The binder covered a patch of strands, loops and adjoining helix on a Staphylococcus protein containing a Rho termination factor N-terminal domain. This surface mixed hydrophobic side chains with arginines and exposed backbone groups. All structures and binding outcomes described here were computed, not measured.

Target sequence: MTLYKVEVQFLDGQDDNHLYKIGDIYPRVGIKPTQKRIEELSSDNNRRNVVAISKLDLNKLKLSELRELAEQRGIDDVSTRKKVDLIEALEGAK

Starting minibinder, 63 residues: SNPLDEFLAEIFADVDEIRRYGREYLDEYRASGELSPEEIAQLERDIEAVIKQAEKNERDRAQ

Co-folded model of the target and the binder:
Amino acid sequence: MTLYKVEVQFLDGQDDNHLYKIGDIYPRVGIKPTQKRIEELSSDNNRRNVVAISKLDLNKLKLSELRELAEQRGIDDVSTRKKVDLIEALEGAK
Amino acid sequence: SNPLDEFLAEIFADVDEIRRYGREYLDEYRASGELSPEEIAQLERDIEAVIKQAEKNERDRAQ
């Protein structure tokens, strides 16, 4: 599953108005958004006329940043995994 | 897709925007005649519940 960086604050009406702040990761753990929803949030063709999320390029993160993200998303053994393994786990995790 | 699902598909910056849009949304349905008075009343209650949840989420994140 592709992860996204939140670019502007928004309340997600399709997730009980969960509040996303700038710098959060979309989607939050446990949410499987539709492709339509991702397109609405990632384009400026929406009510607010803003791009709310952008694709997070995991390959640009440092190993320490990947471990922190992976731990926040519930991936085990983050200190023993290599960068490639962390990226694979993050993209496969829910 | 029902009126509440269409309401929930929108993107809002904060609770004040949800309240403002909610009033406009209800007024449009009141004027259009597409929904019965009972359906309008239910939609209003549902939007109020949505607003209350959003208020809680803002409080929880502000700490």

A loop between the binder's first two helices lay against target Gln9, Phe10, Leu11, Leu41 and Asn46 to Arg48, while helix 3 ran past target Asp16, Asn17, Leu19, Lys21 and Asp24. Each step made replacements in the incumbent, the best binder so far, and was judged against it.

## Step 1: Ile11Lys + Asp14Asn

In the binder's loop, Ile11 nestled among target Phe10, Leu41, Asn46 and Arg48, while Asp14 grazed target Gln9 and Leu11. Predicted affinity was far lower with the pair replaced, and no reliable pose emerged. A lysine probably suited this partly hydrophobic, arginine-flanked site poorly, although its effect was not isolated.

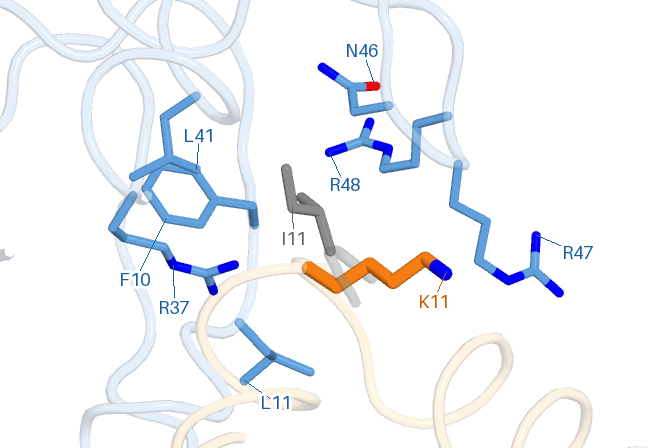
Ile11Lys laid onto the incumbent's pose near target Phe10, Leu41, Asn46 and Arg48, with the old side chain gray, the new one orange and target residues blue. Dashes in these pictures mark polar contacts in a single prediction; the text goes by what most predictions agree on, which may be fewer bonds.

## Step 2: Glu58Lys

Glu58, on binder helix 3, lightly touched target Leu11 and Leu19. Computed binding went down. The lysine kept only a faint contact with Leu19. So small a change explained little, though reversing the charge may have been unfavorable near a surface rich in basic residues.

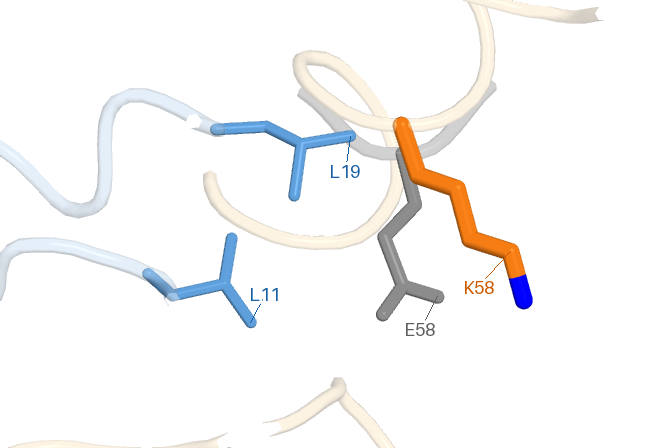
Glu58Lys beside target Leu11 and Leu19.

## Step 3: Ala13Ser

The backbone of binder loop residue Ala13 hydrogen-bonded to target Gln9. Serine came out behind in the prediction. It merely brushed target Gln9, Leu11 and Arg48. Binder Leu8 gained a backbone hydrogen bond with target Gln14, but binder Val50 lost its bond to target Asn17, suggesting that the added hydroxyl shifted how the binder sat.

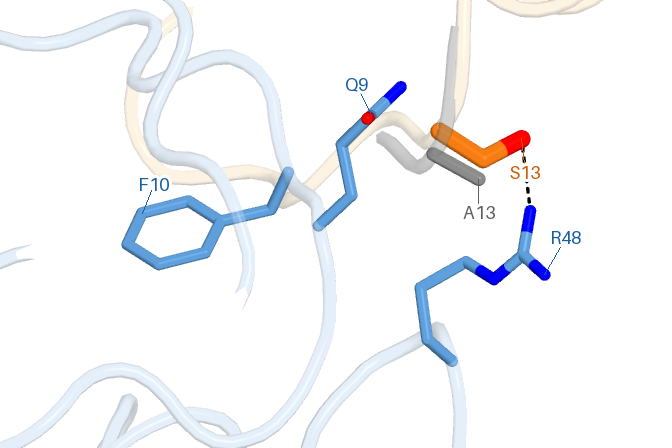
Ala13Ser with target Gln9, Phe10 and Arg48.

## Step 4: Val50Ala

Val50, on binder helix 3, made a hydrogen bond to target Asn17 through its backbone. With alanine, predicted affinity was far higher, and the variant became the incumbent. The bond persisted, and binder Ala54, one turn along, now rested against target Leu11. Removing the branched side chain may have let the helix settle closer, and alanine also favors helical structure.

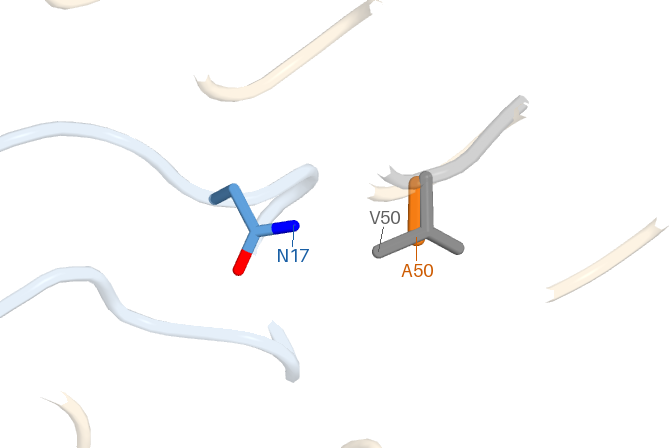
Val50Ala next to target Asn17.

## Step 5: Ile11Tyr + Asp14Phe

Aromatic rings replaced binder Ile11, which occupied the site at target Phe10 and Leu41, and binder Asp14, which skimmed target Gln9 and Leu11. Computed binding went down sharply. The complex could not be modelled with confidence. Tyrosine may have been too large for the isoleucine's site, but the phenylalanine could also have been responsible.

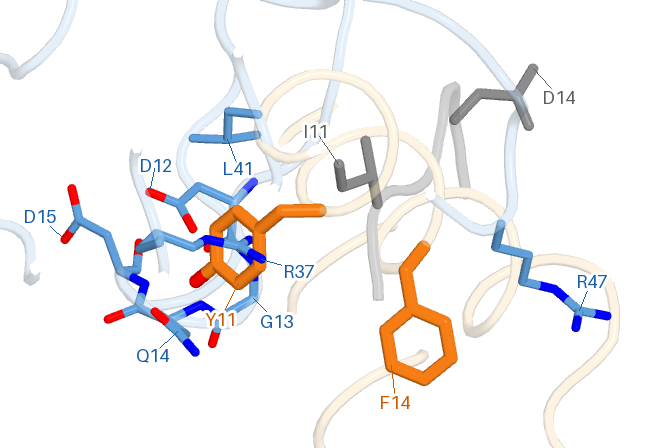
Ile11Tyr + Asp14Phe superimposed on the incumbent's pose, with target Asp12, Gly13, Arg37, Leu41 and Arg47.

## Step 6: Phe12Glu

Binder loop residue Phe12 formed a backbone-to-backbone hydrogen bond with target Leu11. The glutamate variant came out far behind in the prediction and had no dependable pose. Nearby target arginines evidently did not ensure that an acid would fit. Repulsion from target Glu40 or a change in loop shape were possible causes.

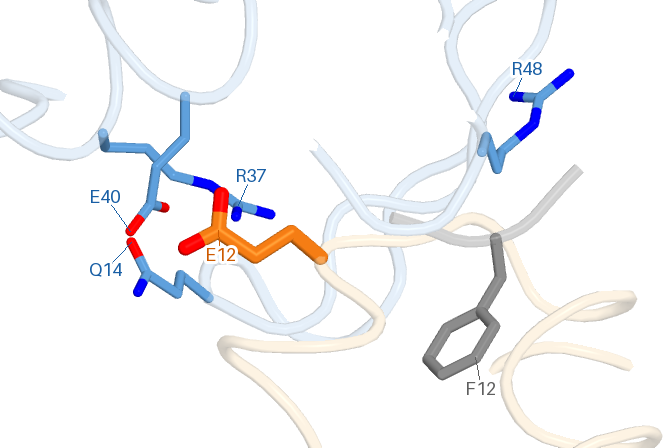
Phe12Glu placed on the incumbent's pose, near target Gln14, Arg37, Glu40 and Arg48.

## Step 7: Ile18Met

Ile18, on binder helix 2, leaned on target Leu11. Computed binding went up, and methionine was carried forward. It made only glancing contact with target Leu11 and Asn17, but the binder's loop engaged target Arg47 more fully, through a salt bridge from Glu10, a backbone hydrogen bond from Ile11 and packing by Phe12. The benefit therefore seemed indirect, with a flexible, unbranched side chain letting the loop adjust.

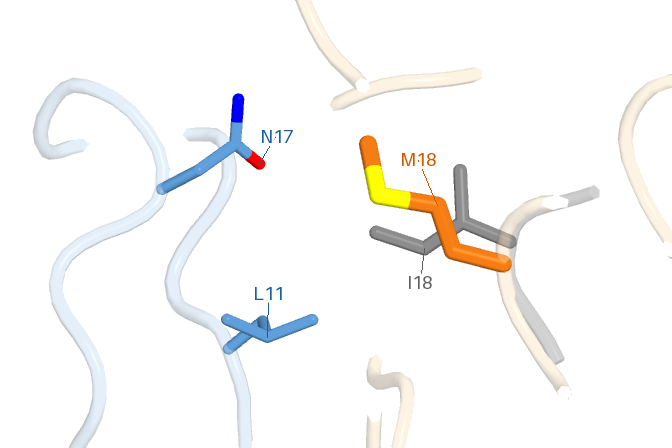
Ile18Met alongside target Leu11 and Asn17.

## Step 8: Ala13Leu

Leucine took the place of binder Ala13, whose backbone bonded to target Gln9. Predicted affinity was much lower. That bond disappeared, and the leucine pressed against target Arg48, which also formed a salt bridge with binder Glu17. Binder Phe12 moved its packing from target Arg47 to Leu11. Together with the serine result, this suggested that side chains larger than alanine displaced the loop.

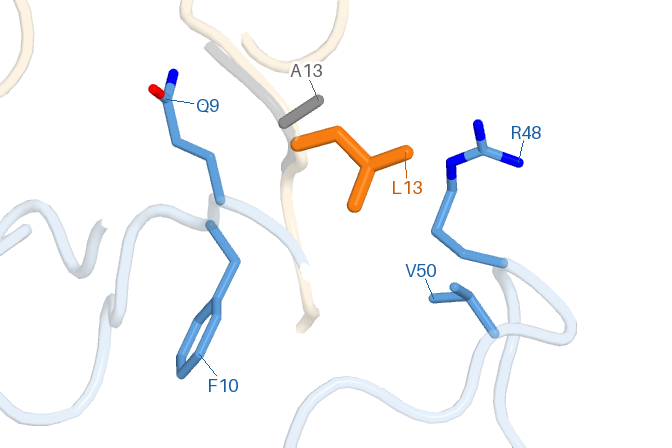
Ala13Leu among target Gln9, Phe10, Arg48 and Val50.

## Step 9: Leu8Pro

Leu8, late in binder helix 1, lay against target Gly13. The prediction put proline behind the incumbent. New backbone hydrogen bonds nevertheless joined binder Pro8 to target Gln14 and binder Glu10 to target Gly13, and binder Met18 packed against target Asn17. These gains did not explain the result; proline, lacking an amide hydrogen, may have strained the helix.

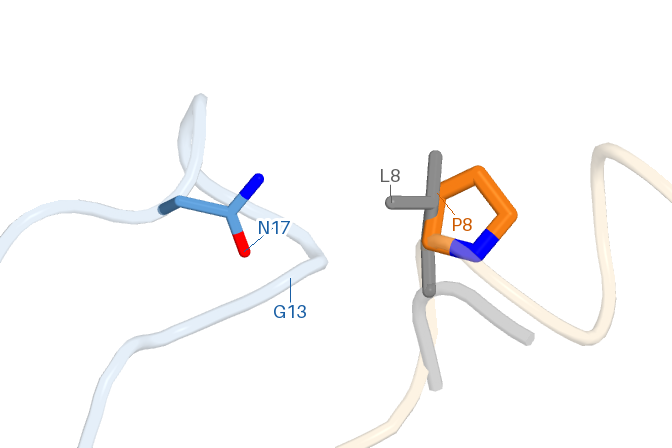
Leu8Pro near target Gly13 and Asn17.

## Step 10: Glu10Asp + Ala54Arg

Binder loop residue Glu10 lay along target Arg47 and formed a salt bridge with it, while Ala54 on helix 3 sat against target Leu11 and Asn17. Computed binding dropped steeply, and no trustworthy pose was found. Arginine probably crowded the helix contact, and the shorter aspartate may have reached Arg47 less well, but the effects could not be separated.

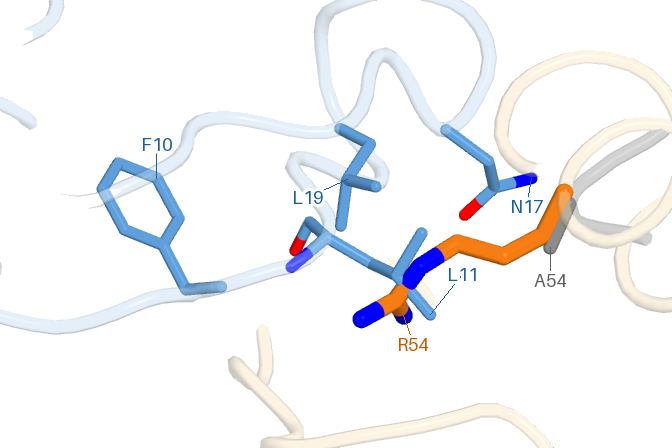
Ala54Arg overlaid on the incumbent's pose, with target Phe10, Leu11, Asn17 and Leu19.

## Step 11: Ala9Gly

Ala9 ended binder helix 1 with a backbone hydrogen bond to target Arg37. Predicted affinity was essentially unchanged, and the incumbent stayed. Glycine kept the bond, and binder Arg61 added a backbone hydrogen bond to target Lys21. The methyl group appeared dispensable for this main-chain contact.

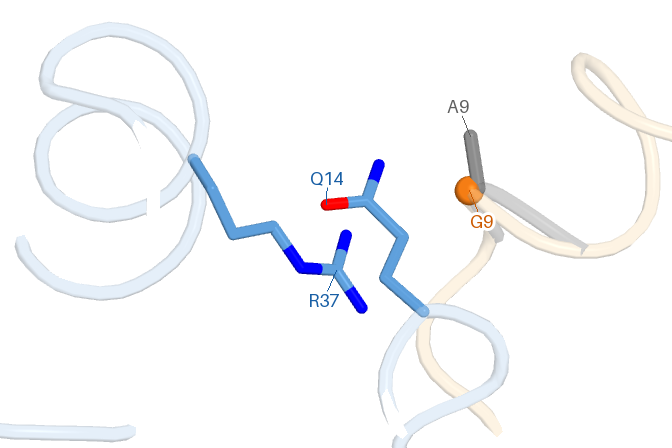
Ala9Gly with target Gln14 and Arg37.

## Step 12: Phe12Gln + Ala54Tyr

Binder Phe12 paired its backbone with target Leu11 and rested on target Arg47, and binder Ala54 contacted target Leu11 and Asn17. The double replacement came out far behind in the prediction. Its placement on the target was uncertain. A tyrosine ring plausibly overfilled the alanine's space, although this step alone could not exclude the glutamine as the cause.

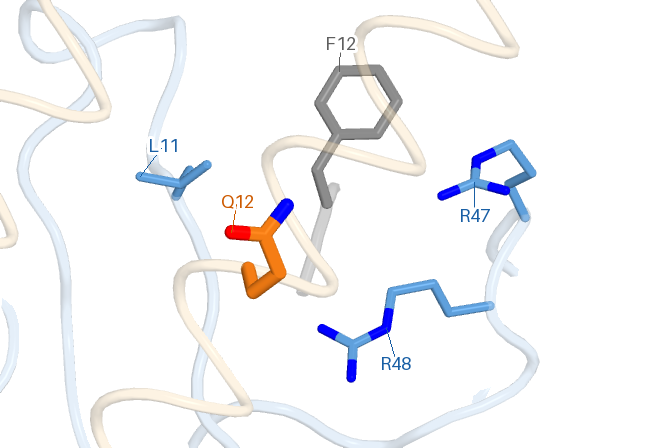
Phe12Gln mapped onto the incumbent's pose, beside target Leu11, Arg47 and Arg48.

## Step 13: Leu8Gln

Glutamine replaced binder Leu8 where helix 1 met target Gly13. Computed binding held about level, so leucine was retained. Glutamine preserved the Gly13 contact, and binder Arg61 gained a backbone hydrogen bond to target Lys21. This tolerance suggested that proline's penalty had come from backbone geometry more than from losing leucine.

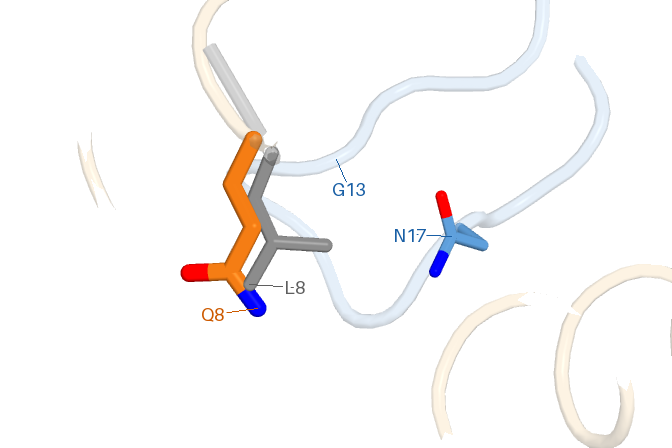
Leu8Gln beside target Gly13 and Asn17.

## Step 14: Ala54Thr

Binder Ala54, tucked against target Leu11 and Asn17, was replaced on its own. Predicted affinity was far lower. Threonine kept the Leu11 packing but lost that with Asn17, while the bond from binder Arg61 to target Lys21 appeared again. Even a modest branched side chain seemed too bulky here, consistent with the arginine and tyrosine variants.

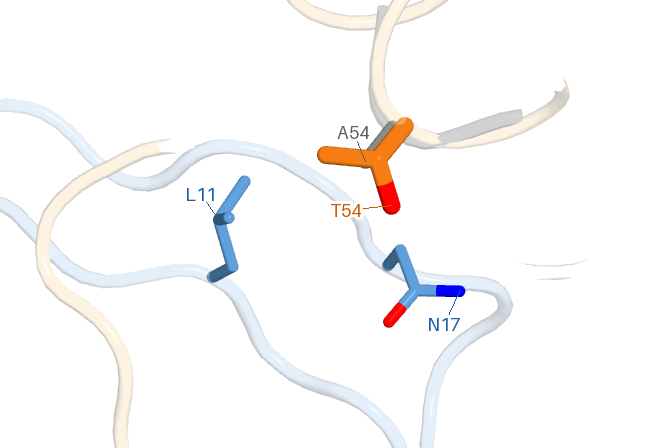
Ala54Thr with target Leu11 and Asn17.

## Step 15: Phe12Gln + Val15Ala

Binder Phe12 bonded to the backbone of target Leu11 and lay on target Arg47, while Val15, on binder helix 2, just reached Leu11. This pair came out ahead in the prediction and became the incumbent. Gln12 kept the backbone bond and Ala15 the faint contact, and binder Met18 settled against target Asn17. Target Arg47 gained a salt bridge with binder Glu24, giving up those with binder Glu10 and Glu17, its bond to the Ile11 backbone and its packing with position 12.

Neither replacement could be credited alone, though the smaller alanine may have eased this rearrangement. Glutamine's acceptance here pointed to tyrosine as the likelier problem in step 12.

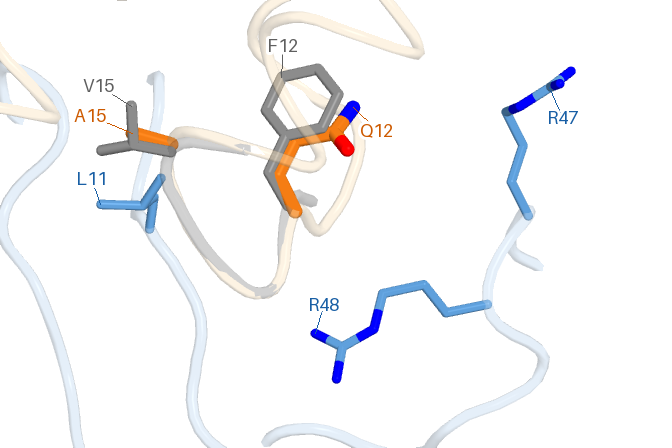
Phe12Gln + Val15Ala near target Leu11, Arg47 and Arg48.

## Step 16: Gln12Met

Binder Gln12 held target Leu11 through a backbone-to-backbone hydrogen bond. Methionine left predicted affinity about the same and was not adopted. The bond remained, and target Arg47 switched its salt bridge from binder Glu24 to Glu17, suggesting that either partner could serve.

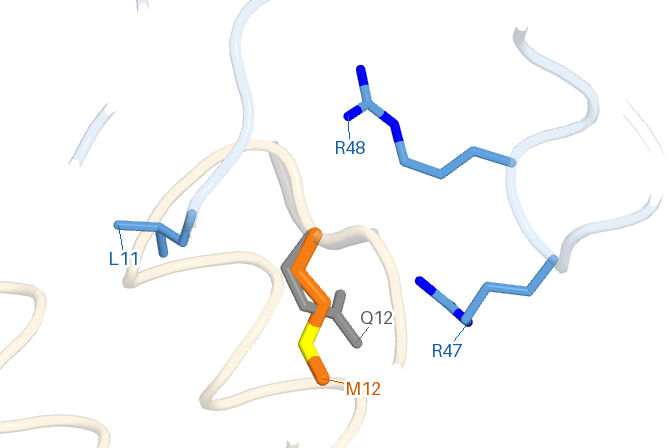
Gln12Met with target Leu11, Arg47 and Arg48.

## What the predictions favored

The best design was that of step 15, carrying Phe12Gln + Val15Ala + Ile18Met + Val50Ala. Its predicted affinity was far higher than the starting design's, and its interface was modelled with confidence.

Final sequence: SNPLDEFLAEIQADADEMRRYGREYLDEYRASGELSPEEIAQLERDIEAAIKQAEKNERDRAQ

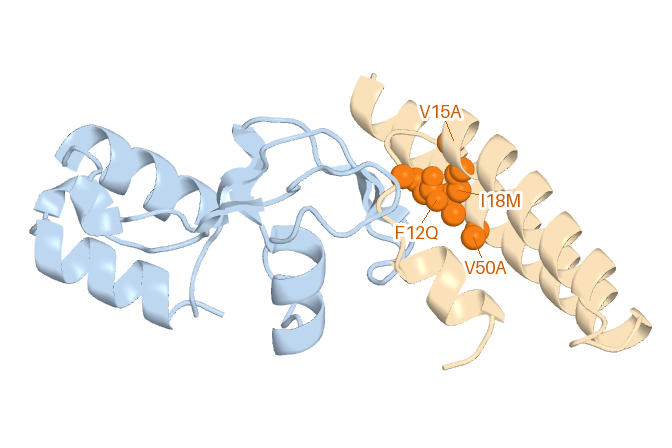
The final complex, with the target pale blue, the binder pale orange and side chains that differ from the start as orange spheres.

In the binder's loop, the predictions favored a hydrophobic Ile11 against target Phe10, Leu41 and Ala52, although that residue was only ever replaced together with Asp14. Binder positions 12 and 13 supplied backbone hydrogen bonds to target Leu11 and Gln9. Position 12 accepted uncharged phenylalanine or, alongside Ala15, glutamine or methionine, whereas position 13 preferred alanine.

On binder helix 2, flexible methionine was favored at 18, with Tyr21 and an acidic residue meeting target Arg47. Helix 3 did best with small alanines at 50 and 54, near target Asn17 and Leu11, while its untested Asn57 and Arg61 bonded to the target's backbone. The predictions argued against larger side chains at binder positions 13 and 54, glutamate at 12, lysine at 58, proline at 8 and, less certainly, lysine or tyrosine at 11.